# Mutating a minibinder against a response regulator receiver protein

The target, from a response regulator receiver protein of Tepidanaerobacter acetatoxydans: MDKIKISIISNETPLSERIKDMLNSLNIFEVDCVDNIEKCSNYYDILMIDMDSFKRESQKALMQIIKKLSRHKKIILLKDMDHANYLQKINILTKPLTEMKLINAICNSMMEDFPEDISEIIV

The starting 85-residue minibinder: MDKKKIFVKLLIRLLENPENRKQIKEMADKSKKNLGPGEIIIFSIFKKLKEKKKVKDIDEAIEKVIKYLKALYDGDYEEALKILE

A model of the two together, with the target as the first chain:
């Protein structure tokens, strides 16, 4: 059975390892953590980017890459709650992280492929 | 893995983790706003169970929803429908 592949891009290793541990406990994800988007394999279903773990100059470069990637890939941005957000149409996961927030962000990302009628899932 | 099946697994995790379950119980109060997609589905099922008087409290509702979601995950749709009756 194929697992959902998630790549996490972060310079904050304790956070990315915490997310990886949470996701691995569900046994339905295959998680890879890298500290650079160029090291990231192209074989992921969801890309998580810890924007705040990178320097401001790097964030600007990442933003351009994300805008291009978001047309074809599901992207979740991890950001502090108090930052101004002008990234429309991109899934935001606010800190501090909880398992519930993480699960809801993944669910929201997956619903892009589902009909909006949630009752079909229940029936 | 089927995306619907993965989604169901995520909902089961929301309800089985005690920390998540505590937050969900707090949200069952009418004062909570900004429900995520998982919570929306879960509360929709709670409402259905309450309308049919199948549960006496939130703890029983949670346990029935877990059983329902597990039946869906296993593909046992007859059992799933039975649980909601």

The site centres on a target helix bearing nonpolar M100, I103, C107 and M110 alongside polar E99, N104 and N108, with I4, I28, F29 and F114 nearby. All structures and binding outcomes here are computed, not measured. Each trial mutates the binder, starting from the best design so far.

## Trial 1: L to F at position 10, L to V at position 14

On the binder's first helix, L10 touches target I28, F29, I103 and C107, while L14 meets target M100 and I103. What does resizing both do?

Predicted binding is sharply reduced, and no reliable complex emerges. The phenyl ring may crowd the site, or valine may fall short.

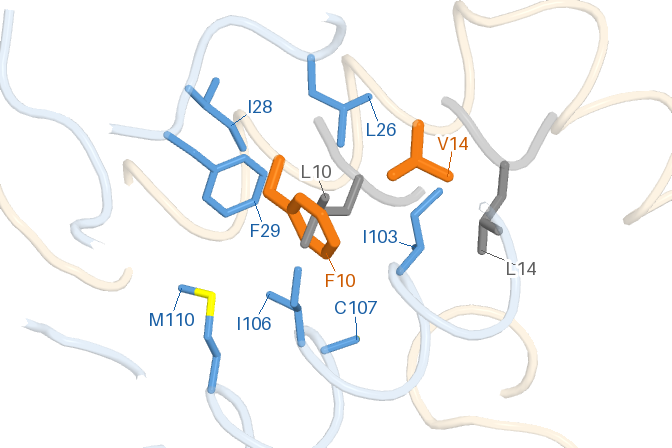
L to F at position 10 and L to V at position 14, with old side chains gray, new ones orange, and target residues, including F29 and I103, blue. Each close-up shows one of several predicted models, with close polar atoms joined by dashes; the text goes by what most predictions agree on, which may be fewer bonds.

## Trial 2: R to H at position 13, E to T at position 39

First-helix R13 forms a salt bridge with target E99 and lies against L26 and I103. Third-helix E39 touches target M100 and hydrogen-bonds to N104. Can shorter residues substitute?

The calculation disfavors the pair and cannot place the binder reliably. Lost reach or charge is plausible, but either mutation could be responsible.

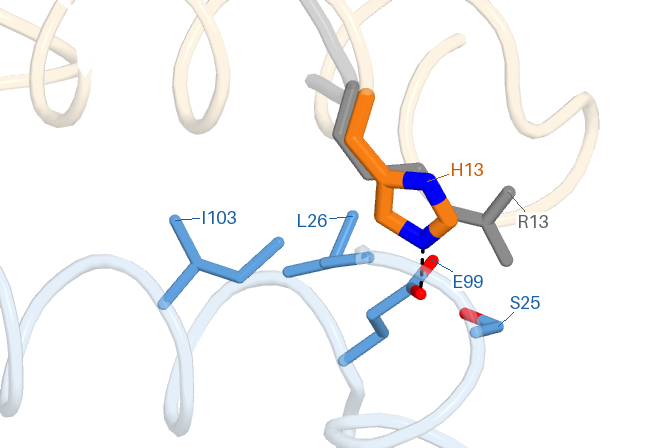
R to H at position 13, near target L26, E99 and I103.

## Trial 3: R to E at position 13

What if binder R13, paired with target E99, reverses its charge?

This is expected to hurt badly, leaving no dependable binding mode. Repulsion between two carboxylates probably replaces the salt bridge.

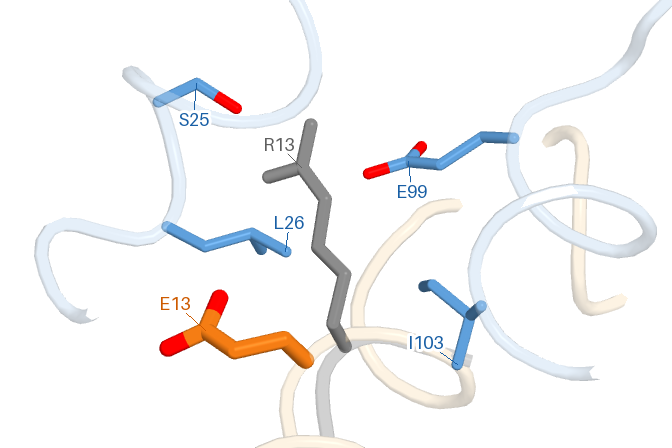
R to E at position 13, beside target L26, E99 and I103.

## Trial 4: K to L at position 9, E to L at position 39

First-helix K9 rests on target I28, and binder E39 engages target M100 and N104. How do two leucines fare?

Predicted binding is essentially unchanged, and neither is kept. L9 grazes target I28, L39 touches target N104 without a hydrogen bond, and binder P37 loses target N104 and C107. The glutamate's hydrogen bond seems dispensable here.

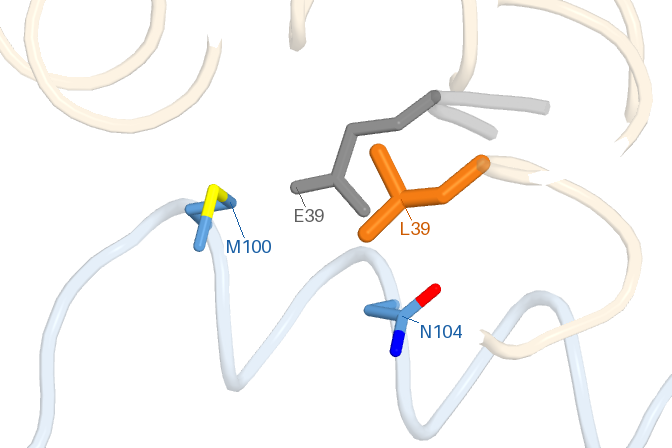
E to L at position 39, with target M100 and N104.

## Trial 5: N to I at position 20, L to I at position 72

Second-helix N20 hydrogen-bonds to target E99 and touches M100; fourth-helix L72 skims target I121 and I122. Does isoleucine suit them?

The pair is predicted to be very harmful, with no trustworthy complex. Isoleucine's side chain cannot hydrogen-bond, a likely cost, though position 72 may contribute.

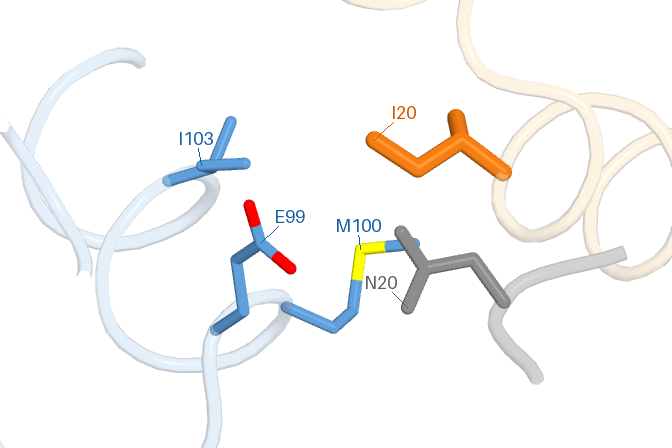
N to I at position 20, near target E99, M100 and I103.

## Trial 6: L to G at position 10

Binder L10 sits among target I28, F29, I103 and C107. What happens without its side chain?

Glycine is predicted to impair binding severely, and the binder's placement becomes uncertain. It probably leaves a hydrophobic cavity and may loosen the helix.

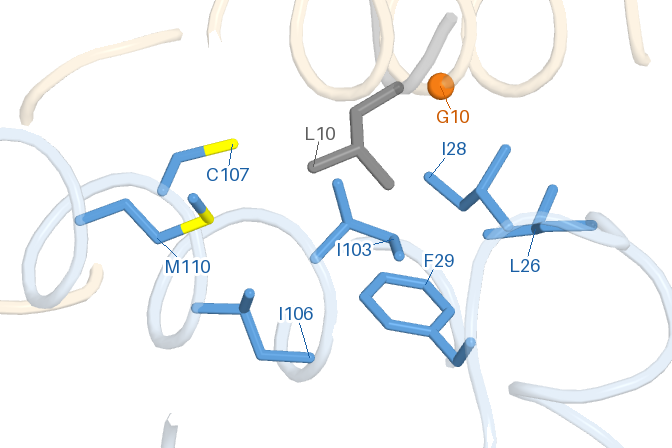
L to G at position 10, amid target I28, F29, I103 and C107.

## Trial 7: L to M at position 10, S to M at position 44

Binder L10 fills that same patch, while third-helix S44 just reaches target I122. What do flexible methionines offer?

Predicted binding is reduced. M10 gains target I106 and M110 but loses I28, M44 meets target S119, and binder P37 leaves target N104. Leucine's branched shape may fit better, although the two effects cannot be separated.

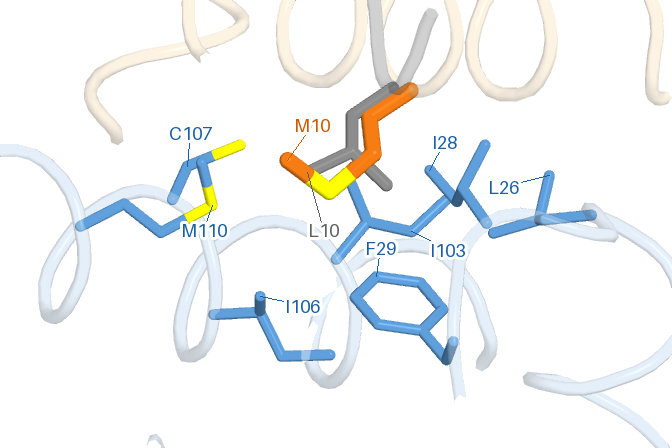
L to M at position 10, with target I28, I106 and M110.

## Trial 8: K to R at position 3

First-helix K3 lies against target M110 and F114 and forms a salt bridge with D113. Does the choice of cation matter?

Arginine is predicted to be harmless but is not adopted. It retains only target F114, suggesting that this salt bridge contributes little.

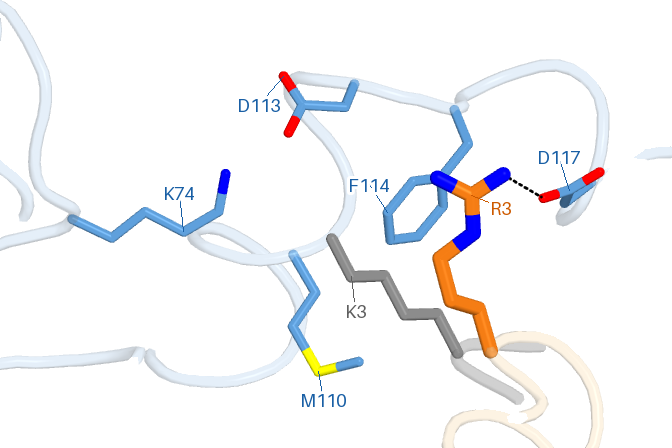
K to R at position 3, near target M110, D113 and F114.

## Trial 9: K to Y at position 3, I to V at position 6

Binder K3 contacts target M110, D113 and F114; a turn along, I6 contacts target I4, I28 and M110. What comes of an aromatic ring and a smaller neighbour?

Predicted binding is improved, and both mutations carry forward. Y3 lies against target I4 and F114, V6 meets target M1, I4 and M110, and binder K48 gains a hydrogen bond to the backbone of target V123. Tyrosine may suit this largely nonpolar surface, though valine could share the credit.

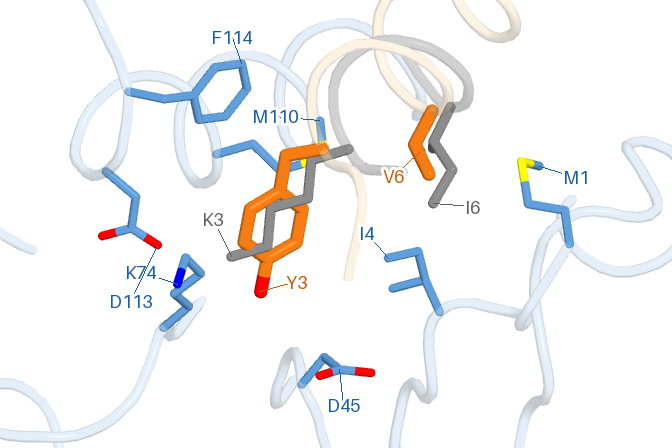
K to Y at position 3 and I to V at position 6, with target I4, M110 and F114.

## Trial 10: K to M at position 9, R to H at position 13

Binder K9 touches target I28, while R13 spans target L26, E99 and I103. How do methionine and histidine compare?

They are strongly disfavored by the calculation, despite new contacts from binder Y68 and L84 to target V123. M9 keeps target I28; H13 hydrogen-bonds to target E99 but loses the salt bridge and I103. Given trials 2 and 3, losing arginine is the likelier cause.

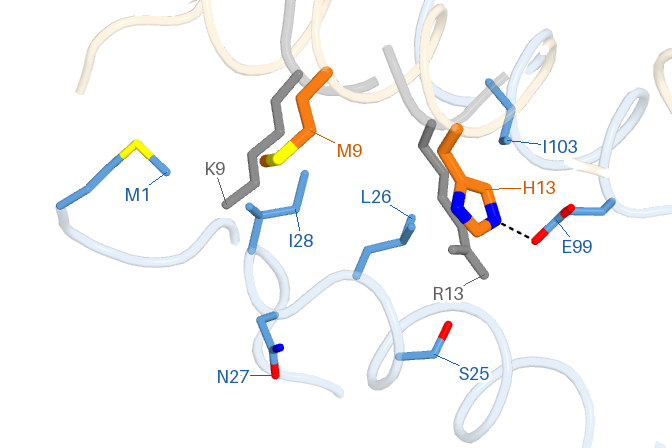
K to M at position 9 and R to H at position 13, near target I28 and E99.

## Trial 11: G to H at position 36

G36, in a binder loop, only brushes target N104. What does adding a side chain do?

Histidine is expected to help and joins the best design so far. It rests on target N104 and hydrogen-bonds to N108. That apparently outweighs binder P37 losing target N104 and C107, and binder G38 losing its backbone hydrogen bond to N104.

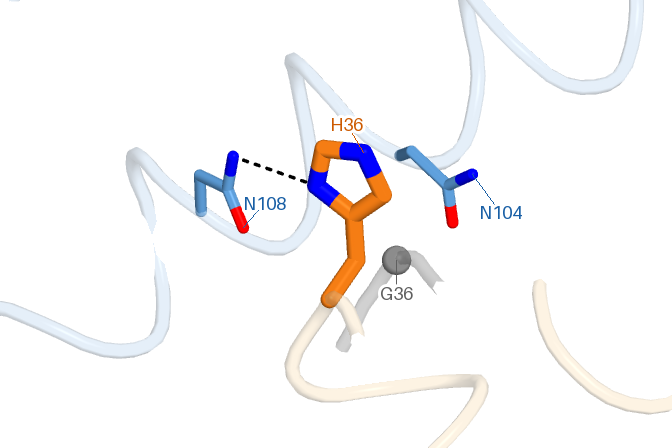
G to H at position 36, beside target N104 and N108.

## Trial 12: K to E at position 4, P to F at position 37

First-helix K4 forms a salt bridge with target E120, and third-helix P37 touches target N108 and M111. What follows a charge reversal plus added bulk?

The calculation favors the pair, so both stay. E4 touches target F114, while F37 covers target M111, F114 and I118 and makes a backbone hydrogen bond with N108. Neighbouring contacts shift, with binder F7 trading target I118 and I121 for F114. Broader hydrophobic packing may explain the gain, but neither mutation is tested alone.

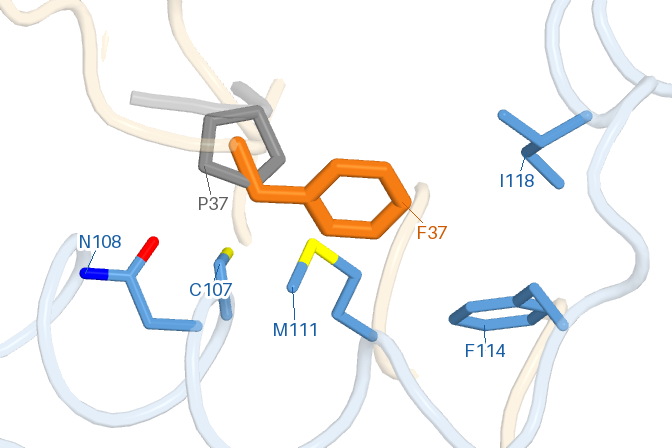
P to F at position 37, with target N108, M111, F114 and I118.

## Trial 13: L to A at position 10, H to N at position 36

Binder L10 now contacts target I28, F29, I103, I106 and C107; H36 engages target N104 and N108. Will smaller residues serve?

Predicted binding is greatly reduced, without a credible bound arrangement. Alanine probably underfills the patch, echoing glycine, though losing histidine may also matter.

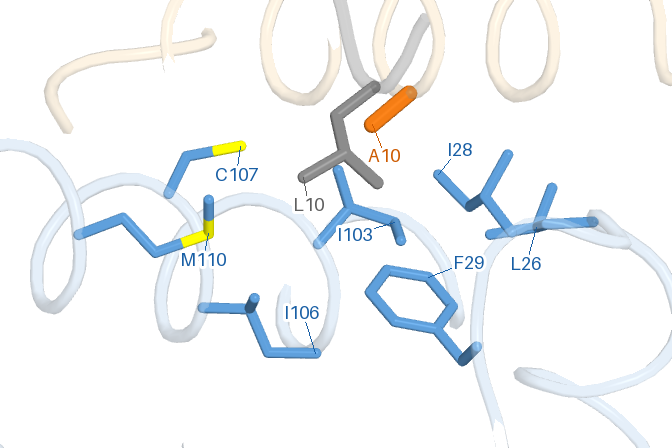
L to A at position 10, amid target F29, I103 and C107.

## Trial 14: M to V at position 1, L to M at position 14

The binder's terminal M1 touches target I4 and D45, and its L14 touches target M100 and I103. Do these nonpolar swaps register?

Predicted binding stays about level, and neither is retained. V1 keeps only target I4, while M14 keeps both partners, suggesting that methionine can stand in here.

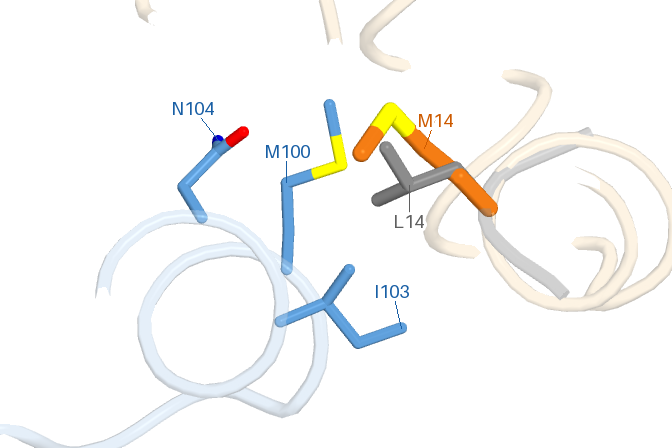
L to M at position 14, near target M100 and I103.

## Trial 15: L to M at position 14, M to K at position 27

Binder L14 meets target I103 and M100, and second-helix M27 now only grazes the latter. What if both change?

The pair is predicted to be harmless, without earning a place. M14 touches only target M100, and K27 makes no lasting contact, so position 27 appears peripheral.

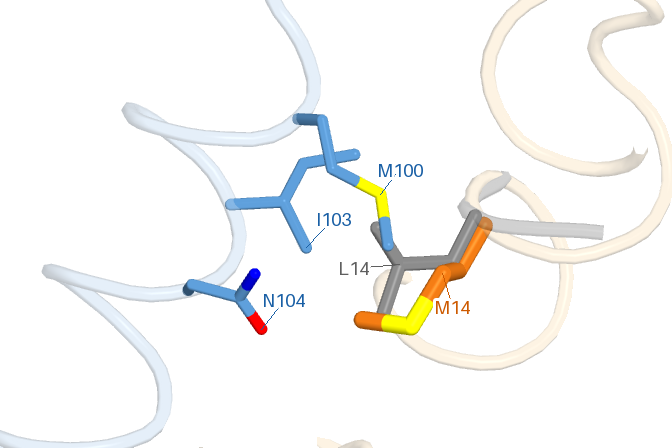
L to M at position 14, with target M100, I103 and N104.

## Trial 16: L to A at position 11

First-helix L11 has no persistent target contact. What does trimming it do?

Alanine is predicted to impair binding greatly, though it too stays off the target. Binder Y3, E4 and V6 lose contacts, while F7 and R13 gain some. Direct contacts do not explain the result; leucine may brace the binder's fold.

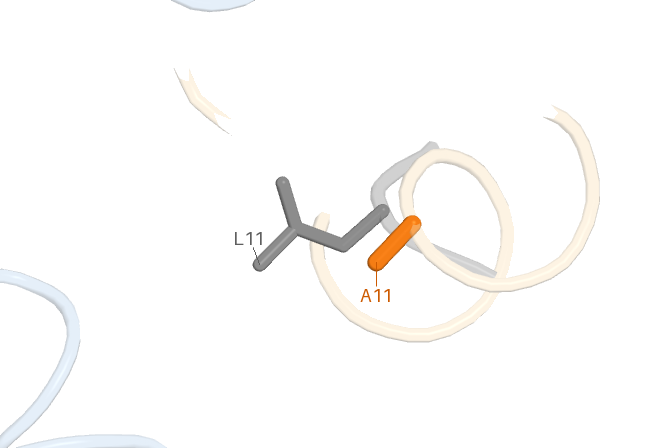
L to A at position 11, with no target residue close enough to draw.

## What this target wants

The overall best design comes from trial 12 and carries Y3, E4, V6, H36 and F37, with predicted binding much improved over the start: MDYEKVFVKLLIRLLENPENRKQIKEMADKSKKNLHFGEIIIFSIFKKLKEKKKVKDIDEAIEKVIKYLKALYDGDYEEALKILE

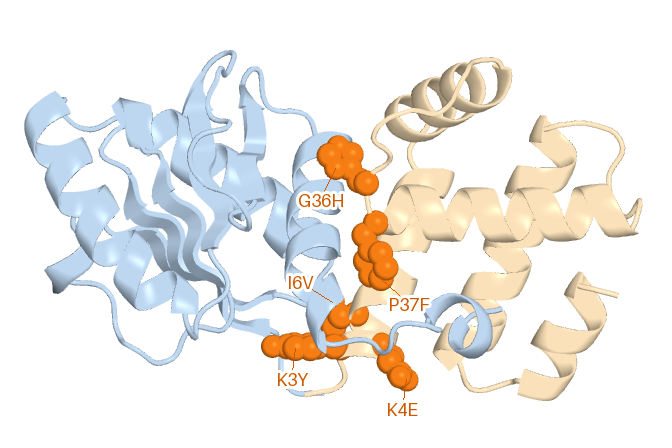
The final complex, with the target pale blue, the binder pale orange and mutated side chains as orange spheres.

The predictions favor a first helix that sets leucine at position 10 into the hydrophobic patch around target F29 and I103, with leucine or methionine at 14. They favor arginine at 13 and, less certainly, asparagine at 20 as polar partners for target E99.

Further predicted gains come with histidine at 36, hydrogen-bonding to target N108, and aromatics at 3 and 37 near target I4 and F114, although each aromatic arrives with a second mutation.

The calculation disfavors removing the side chain at position 10, placing an acid opposite target E99, and trimming binder L11, which seems to matter without steadily touching the target.